Tuning a minibinder against a DUF4870 protein

The target is a DUF4870 domain-containing protein from a Chloroflexota bacterium, possibly just one domain of it. The binding site is a helical surface rich in leucine, isoleucine and phenylalanine, with some polar and charged side chains among them.

Target sequence: MENKSELIEQLQSLIAIKILHAIALSFSFLYGPLTGLAWIIICLKNKKFEWDASTNTINFTALVVFLVLVWTKRLLDKKIETIKSKLAG

The starting design, a helical minibinder of 68 residues: SEEAKEFIERPVDFYIAGVAANPDGNLEHRIAITEILIFFAEGLGLEEKVEELKKLLEKLEEKLEEQQ

Modelled complex:
């Protein structure tokens, strides 16, 4: 069984990572799904699709990053809860 | 929910700061993004963010009219 000092140190490290993760998640939301939706709305209003390969690449990459960050958020939260549970018991 | 409010508030703050730092961006794209963010902020009851975003929207629409 890990001692409480080691668990507290792990928890502090995970909380710092969670903060950085949340910032990255916010930026990936803006450049991924939000930007993609805005582009779709503009294309529908103009009744034409004019595709820019570099813009599509950036948007698709940010969408993939967003989905990865959403998934890893769940893993990070589970790890944090596990350590909190060990400290309580 | 409080988690949904935090999820939307942070990107809104980053977006407004980004537009202020680089005011010469694509106006049509910025108008669309701002309208979408207003929709989310209104649904979540983020009244201060809605007010900030509506002021930004007015400025963006005014600037677009000047270009036309």
């Amino acid at each position: 069984m890990e001692n409480k000092s080691e668990l507290i140190e792990q928890l502090q490290s995970l909380i710092a990572i969670k903060i950085l993760h949340a910032i990255a998640l916010s930026f990936s939301f803006l450049y991924g799904p939000l930007t993609g939706l805005a582009w779709i709305i503009i294309c529908l209003k103009n009744k034409k699709f004019e595709w820019d390969a570099s813009t599509n690449t950036i948007n698709f990459t940010a969408l993939v990053v967003f989905l990865v960050l959403v998934w890893t958020k769940r893993l990070l939260d589970k790890k944090i809860e596990t350590i909190k549970s060990k400290l309580a018991g | 929910s409080e988690e949904a409010k935090e999820f939307i508030e942070r990107p809104v703050d980053f977006y407004i700061a980004g537009v202020a730092a680089n005011p010469d961006g694509n106006l049509e794209h910025r108008i669309a993004i701002t309208e979408i963010l207003i929709f989310f902020a209104e649904g979540l009851g983020l009244e201060e963010k809605v007010e900030e975003l509506k002021k930004l929207l007015e400025k963006l629409e005014e600037k677009l009219e000047e270009q036309q």

Every structure and binding effect here is computed, and none is an experimental measurement. Each design is made from, and compared with, the best so far, called the working design.

Problem: His29, on the binder's second helix, rests against target Thr35 and Ile42. What does H29L do?

Solution: The calculation favors it, and it joins the working design. Leucine keeps both contacts and adds target Trp39, probably suiting this largely nonpolar patch better than a polar ring does.

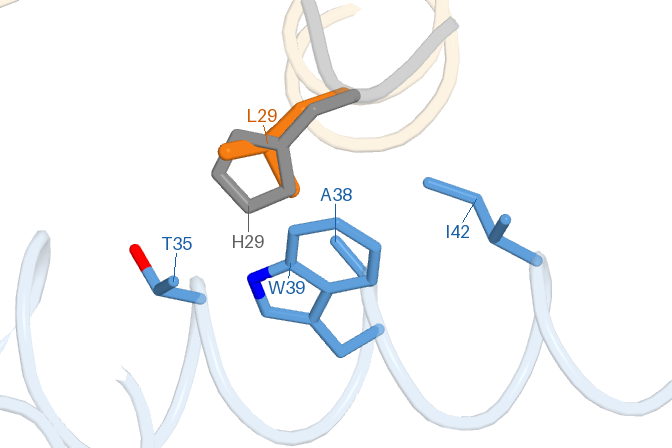
H29L beside target Thr35, Ala38, Trp39 and Ile42, with the old side chain gray, the new one orange and target residues blue. These views use one predicted model apiece and draw its polar contacts as dashes; the text follows the consensus of the predictions, so the two can differ.

Problem: Phe7, on the binder's first helix, contacts target Leu25, Phe29 and Phe66, while binder Leu29 meets target Thr35, Trp39 and Ile42. How do F7I and L29V fare together?

Solution: The pair is disfavored. Ile7 touches target Phe66 and Lys73, and Val29 loses target Thr35. Elsewhere, binder Tyr15 leaves target Leu30, new salt bridges form, and binder Glu6 nears the like-charged target Asp77. Lost packing may be responsible, but neither mutation can be singled out.

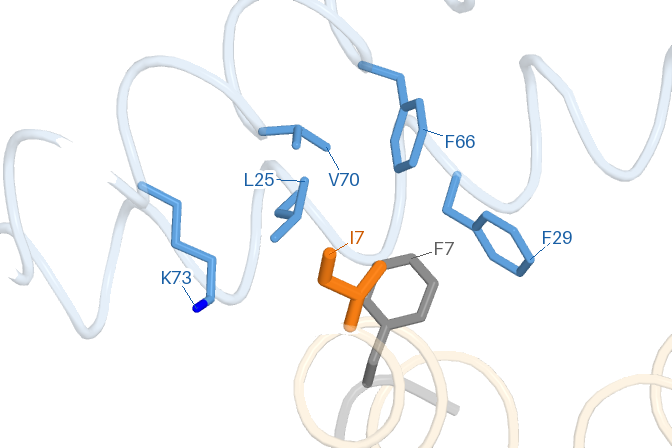
F7I with target Leu25, Phe29, Phe66, Val70 and Lys73.

Problem: Binder Leu37, in the second helix, lies against target Leu34. What happens with L37T?

Solution: It is strongly disfavored, and the binder can no longer be placed reliably. Threonine is shorter, more polar and less suited to helices, so both packing and fold may suffer.

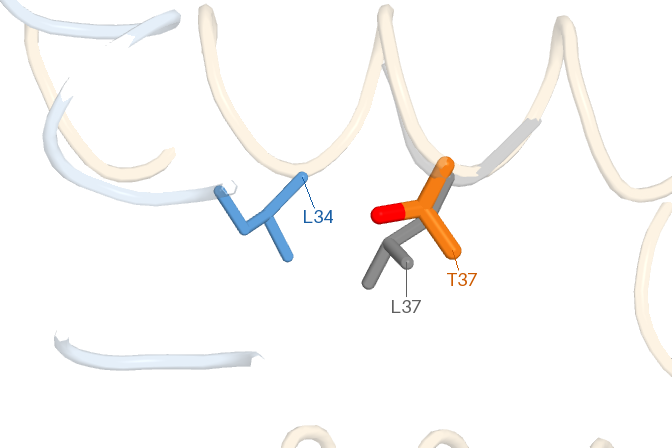
L37T overlaid on the earlier design's pose, near target Leu34.

Problem: Binder Ala32, also in the second helix, sits against target Ala38 and Ile42. What about A32K?

Solution: The calculation strongly disfavors it and finds no dependable bound arrangement. A long, charged lysine probably cannot fit where a methyl group sat.

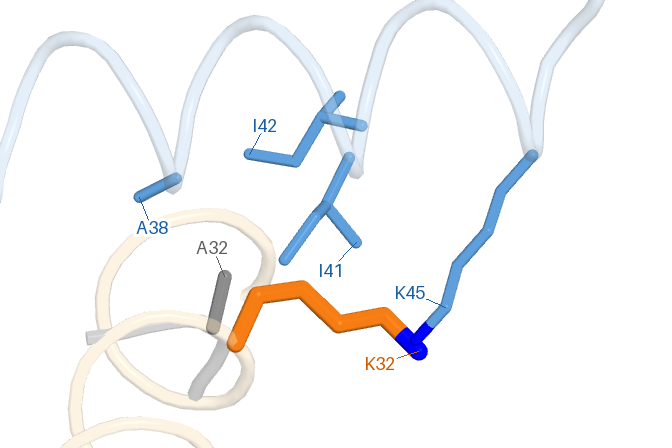
A32K overlaid on the earlier pose, with target Ala38, Ile41, Ile42 and Lys45.

Problem: Binder Phe7 spans target Leu25, Phe29 and Phe66. How does F7M compare?

Solution: Methionine is disfavored. It only grazes target Leu25, suggesting that a flexible chain covers this hydrophobic patch less well than a broad ring.

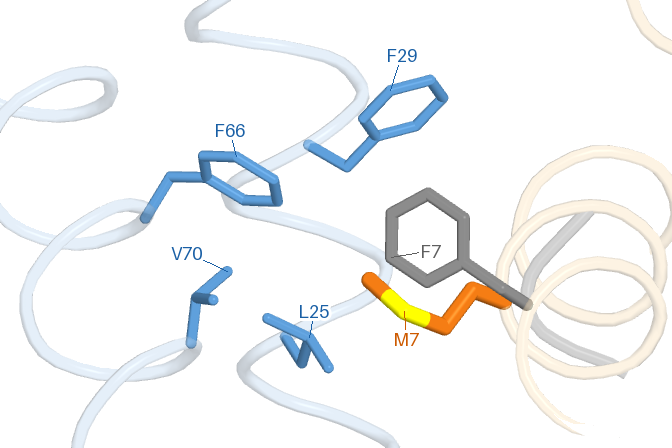
F7M with target Leu25, Phe29, Phe66 and Val70.

Problem: Tyr15, in the binder's first helix, touches target Leu30, and binder Ala32 faces target Ala38 and Ile42. What comes of Y15L with A32E?

Solution: This design is heavily disfavored, and its placement is uncertain. Glutamate may crowd the site as lysine seemed to, although a cost from Y15L cannot be excluded.

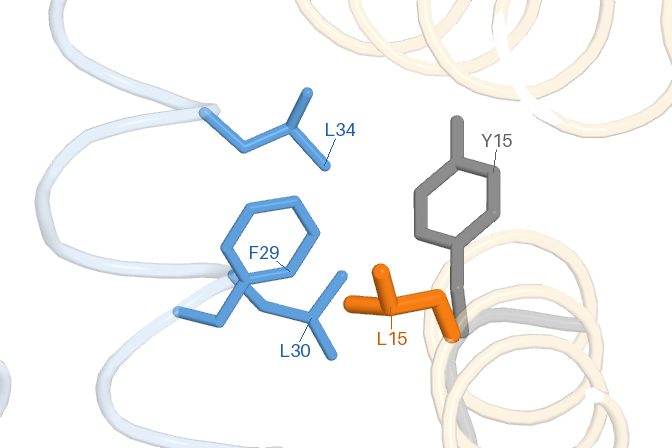
Y15L overlaid on the earlier pose, with target Phe29, Leu30 and Leu34.

Problem: Glu28, early in the binder's second helix, leans on target Ile42 and hydrogen-bonds to target Asn46. What does E28A change?

Solution: The calculation disfavors it. Alanine cannot make the hydrogen bond and scarcely reaches Ile42, which likely explains the cost. Binder Phe40 also loses its contact with target Phe29.

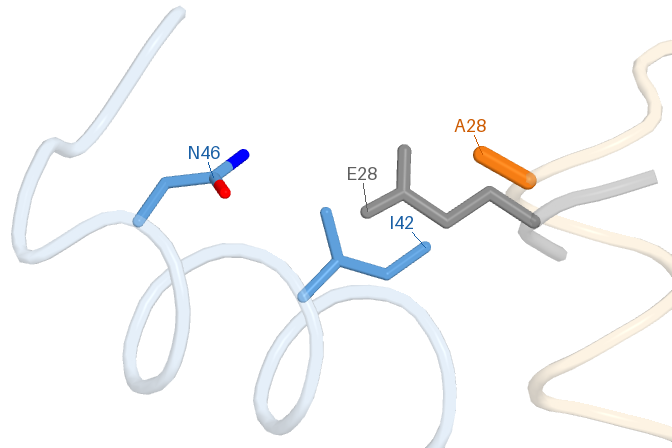
E28A with target Ile42 and Asn46.

Problem: Asn26, in a binder loop, brushes target Trp39. How does N26Q fare?

Solution: The result is essentially unchanged, so asparagine stays. The longer amide makes the same marginal contact.

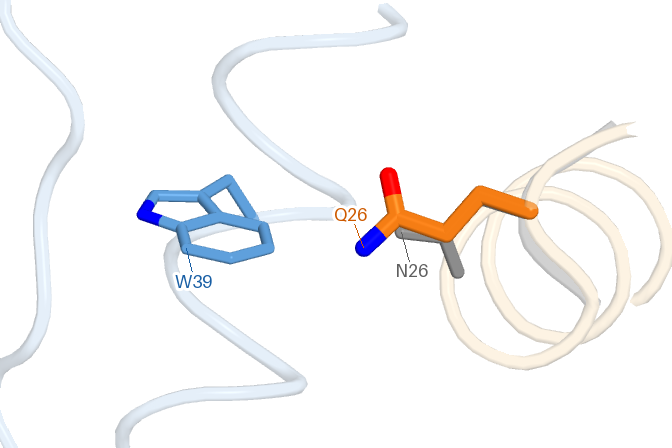
N26Q beside target Trp39.

Problem: Phe40, in the binder's second helix, rests on target Phe29. What follows from F40L?

Solution: Leucine is favored by the calculation and carried forward. It hardly touches Phe29, so the contacts do not explain the gain.

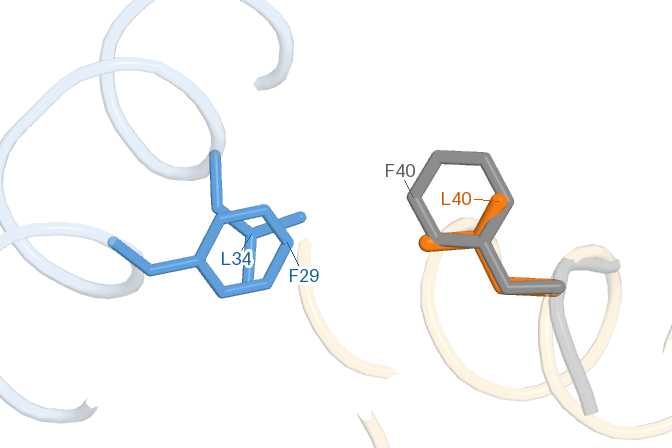
F40L with target Phe29 and Leu34.

Problem: Binder Glu28 still engages target Ile42 and Asn46. What does the charge reversal E28R do?

Solution: It is disfavored. Arginine loses the hydrogen bond and only skims Ile42. Together with the alanine result, this suggests that glutamate's particular reach and hydrogen-bond acceptors matter.

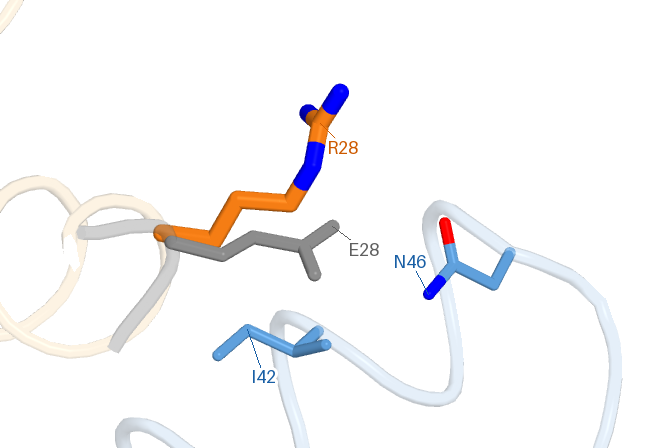
E28R with target Ile42 and Asn46.

Problem: Ile36, in the binder's second helix, nestles among target Leu34, Leu37, Ala38 and Ile41. How does I36V compare?

Solution: The calculation disfavors valine. One carbon smaller, it keeps the target leucines but loses Ala38 and Ile41, probably leaving the patch underfilled.

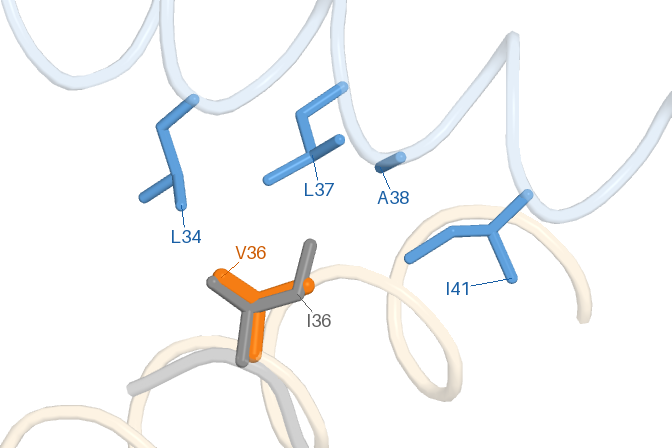
I36V with target Leu34, Leu37, Ala38 and Ile41.

Problem: Ile8, in the binder's first helix, contacts target Phe29. What about I8M?

Solution: The calculation is indifferent, and the working design stands. Methionine appears to supply an equivalent contact with Phe29, while binder Phe7 trades target Phe66 for Ser26.

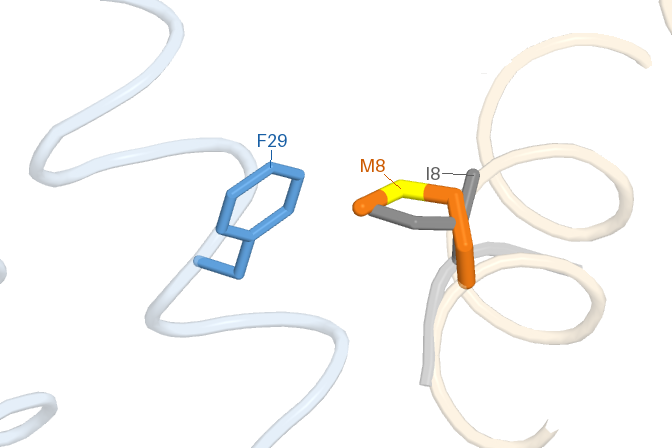
I8M beside target Phe29.

Problem: In the binder's second helix, Ile33 touches target Leu34, and Ile36 meets target Leu34, Leu37, Ala38 and Ile41. What do I33V and I36V do together?

Solution: They are strongly disfavored. Val36 again loses Ala38 and Ile41, while Val33 keeps Leu34. Since I36V alone costs less, I33V seems to add a penalty in this pairing, though its contacts do not show why.

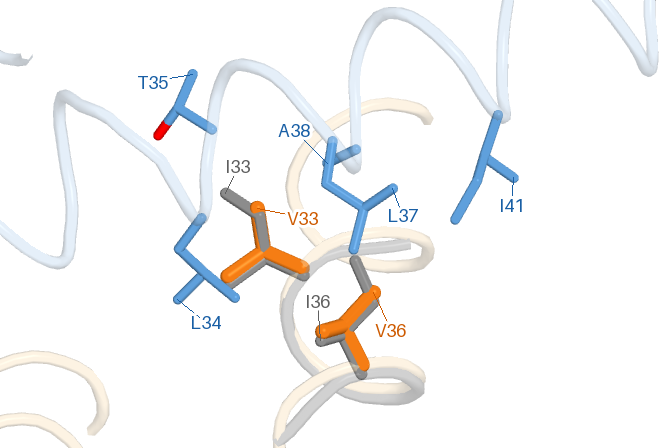
I33V and I36V with target Leu34, Thr35, Leu37, Ala38 and Ile41.

Problem: Arg10, in the binder's first helix, lies along target Ala22 and Ser26. How does R10K fare?

Solution: Lysine is disfavored by the calculation. It keeps the charge but only grazes both residues, so arginine's length and flat tip may be what counts. Binder Leu29 gains target Ala38, and binder Phe7 loses target Phe66.

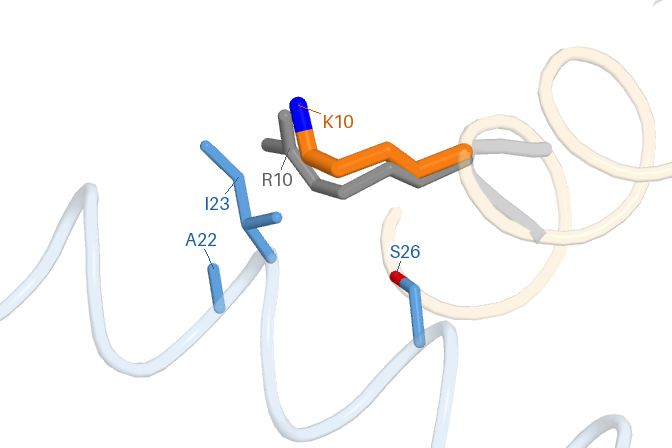
R10K with target Ala22, Ile23 and Ser26.

Problem: Binder Ile33 sits against target Leu34. What happens with I33K?

Solution: The calculation favors it, and the working design takes it up. Lysine keeps Leu34 and adds both packing and a hydrogen bond with target Thr35, so its long carbon chain and polar tip plausibly match this mixed surface. Binder Leu29 gains target Ala38, and target Phe29 now packs with binder Leu37 instead of binder Phe7 and Ile8.

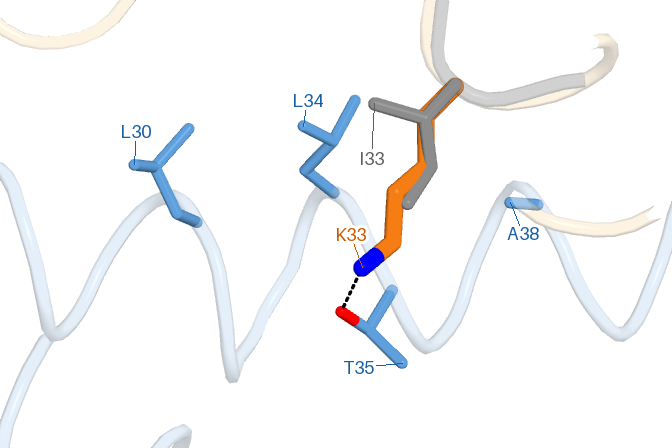
I33K with target Leu30, Leu34, Thr35 and Ala38.

Problem: Binder Tyr15 rests on target Leu30. What does Y15F change?

Solution: The two designs come out about level, and tyrosine remains. Phenylalanine keeps the contact, suggesting that the hydroxyl contributes little.

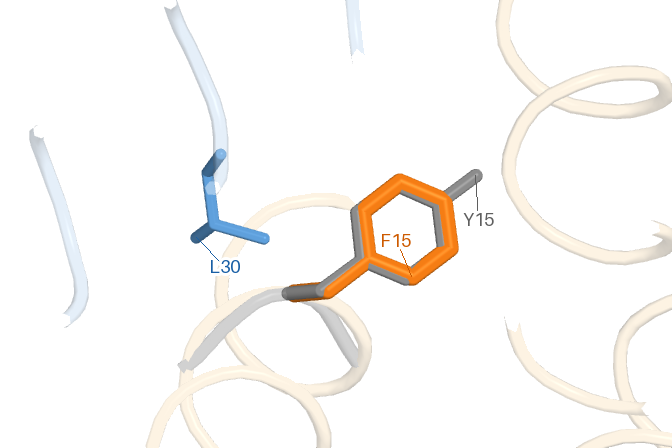
Y15F beside target Leu30.

Problem: Glu47, in the binder's third helix, has no lasting contact with the target. What does E47K do?

Solution: It is neither favored nor disfavored, and is not kept. Lysine also fails to engage the target, which probably explains why the charge matters little.

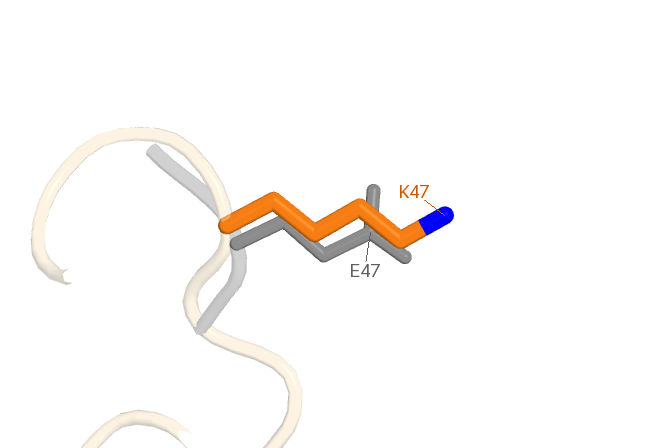
E47K, with no target residue close enough to draw.

Problem: In the binder's first helix, Ile8 now only brushes target Phe29, while Pro11 contacts target Ser26, Phe29 and Leu30. How do I8M and P11S fare together?

Solution: The pair is favored, and both are kept. Ser11 hydrogen-bonds to target Ser26 and retains Phe29 but not Leu30, while Met8 stays marginal. Binder Glu3 gains a salt bridge to target Lys18, and binder Phe7 exchanges target Phe66 for Ser26 and Phe29. I8M alone was neutral in an earlier working design, so P11S is the likelier contributor, perhaps through the new bond or by relieving a helix of proline.

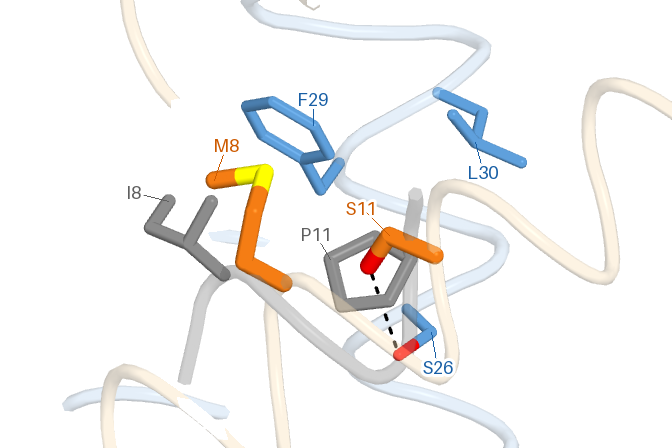
P11S and I8M with target Ser26, Phe29 and Leu30.

Problem: Binder Leu40 just reaches target Phe29. What about L40V?

Solution: The calculation sees little difference, so leucine stays. Valine makes no persistent target contact, while binder Met8 settles against Phe29. Direct contact from position 40 appears dispensable.

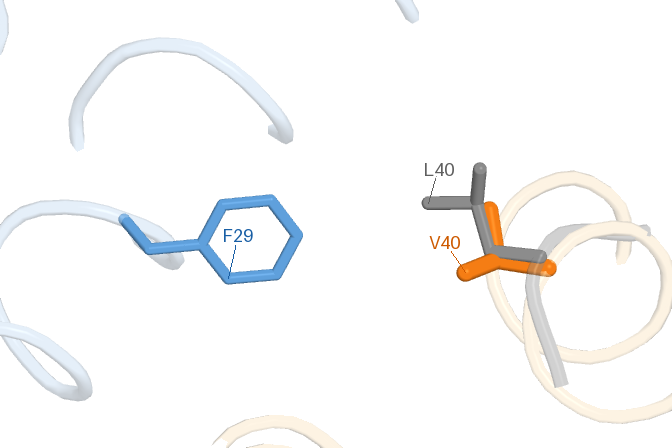
L40V beside target Phe29.

The best design overall carries I8M, P11S, H29L, I33K and F40L. The calculation strongly favors it over the start and predicts its interface with confidence.

Final sequence: SEEAKEFMERSVDFYIAGVAANPDGNLELRIAKTEILIFLAEGLGLEEKVEELKKLLEKLEEKLEEQQ

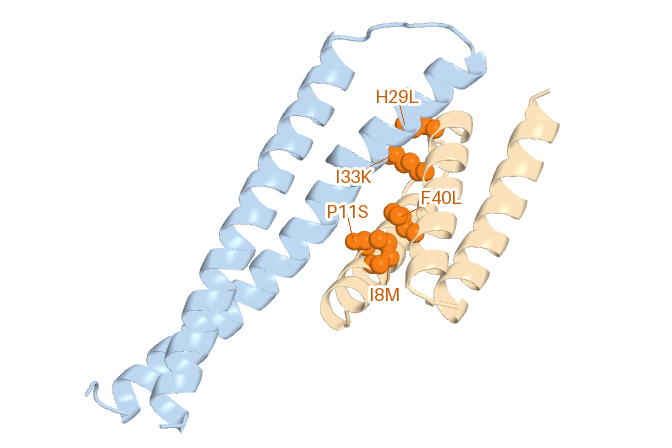
The final complex, with the target pale blue, the binder pale orange and side chains that differ from the start as orange spheres.

Against this target, the predictions favor two helices that combine close hydrophobic packing with well-placed polar groups. On the binder's first helix, they prefer an aromatic ring at position 7 over target Leu25 and Phe29, and arginine at 10 and probably serine at 11, both hydrogen-bonded to target Ser26. Either tyrosine or phenylalanine serves at 15. Binder Phe14 covers target Ile23, Ser26 and Phe27, and binder Glu3 pairs with target Lys18 and Lys73, though neither position is varied.

On the second helix, the predictions favor glutamate at 28 for target Asn46, leucine at 29 and a small alanine at 32 against target Ala38 and Ile42, and lysine at 33 reaching target Thr35. Isoleucine at 36 and leucine at 37 pack around target Leu34, and the untested binder Glu35 forms a salt bridge with target Lys45. At binder position 40, leucine is preferred to phenylalanine, and valine does about as well.

The changes to avoid, by these predictions, are large charged residues at binder position 32, threonine at 37, and valine at 36, especially alongside valine at 33. Even conservative swaps can carry a predicted cost when the new side chain no longer reaches its partners.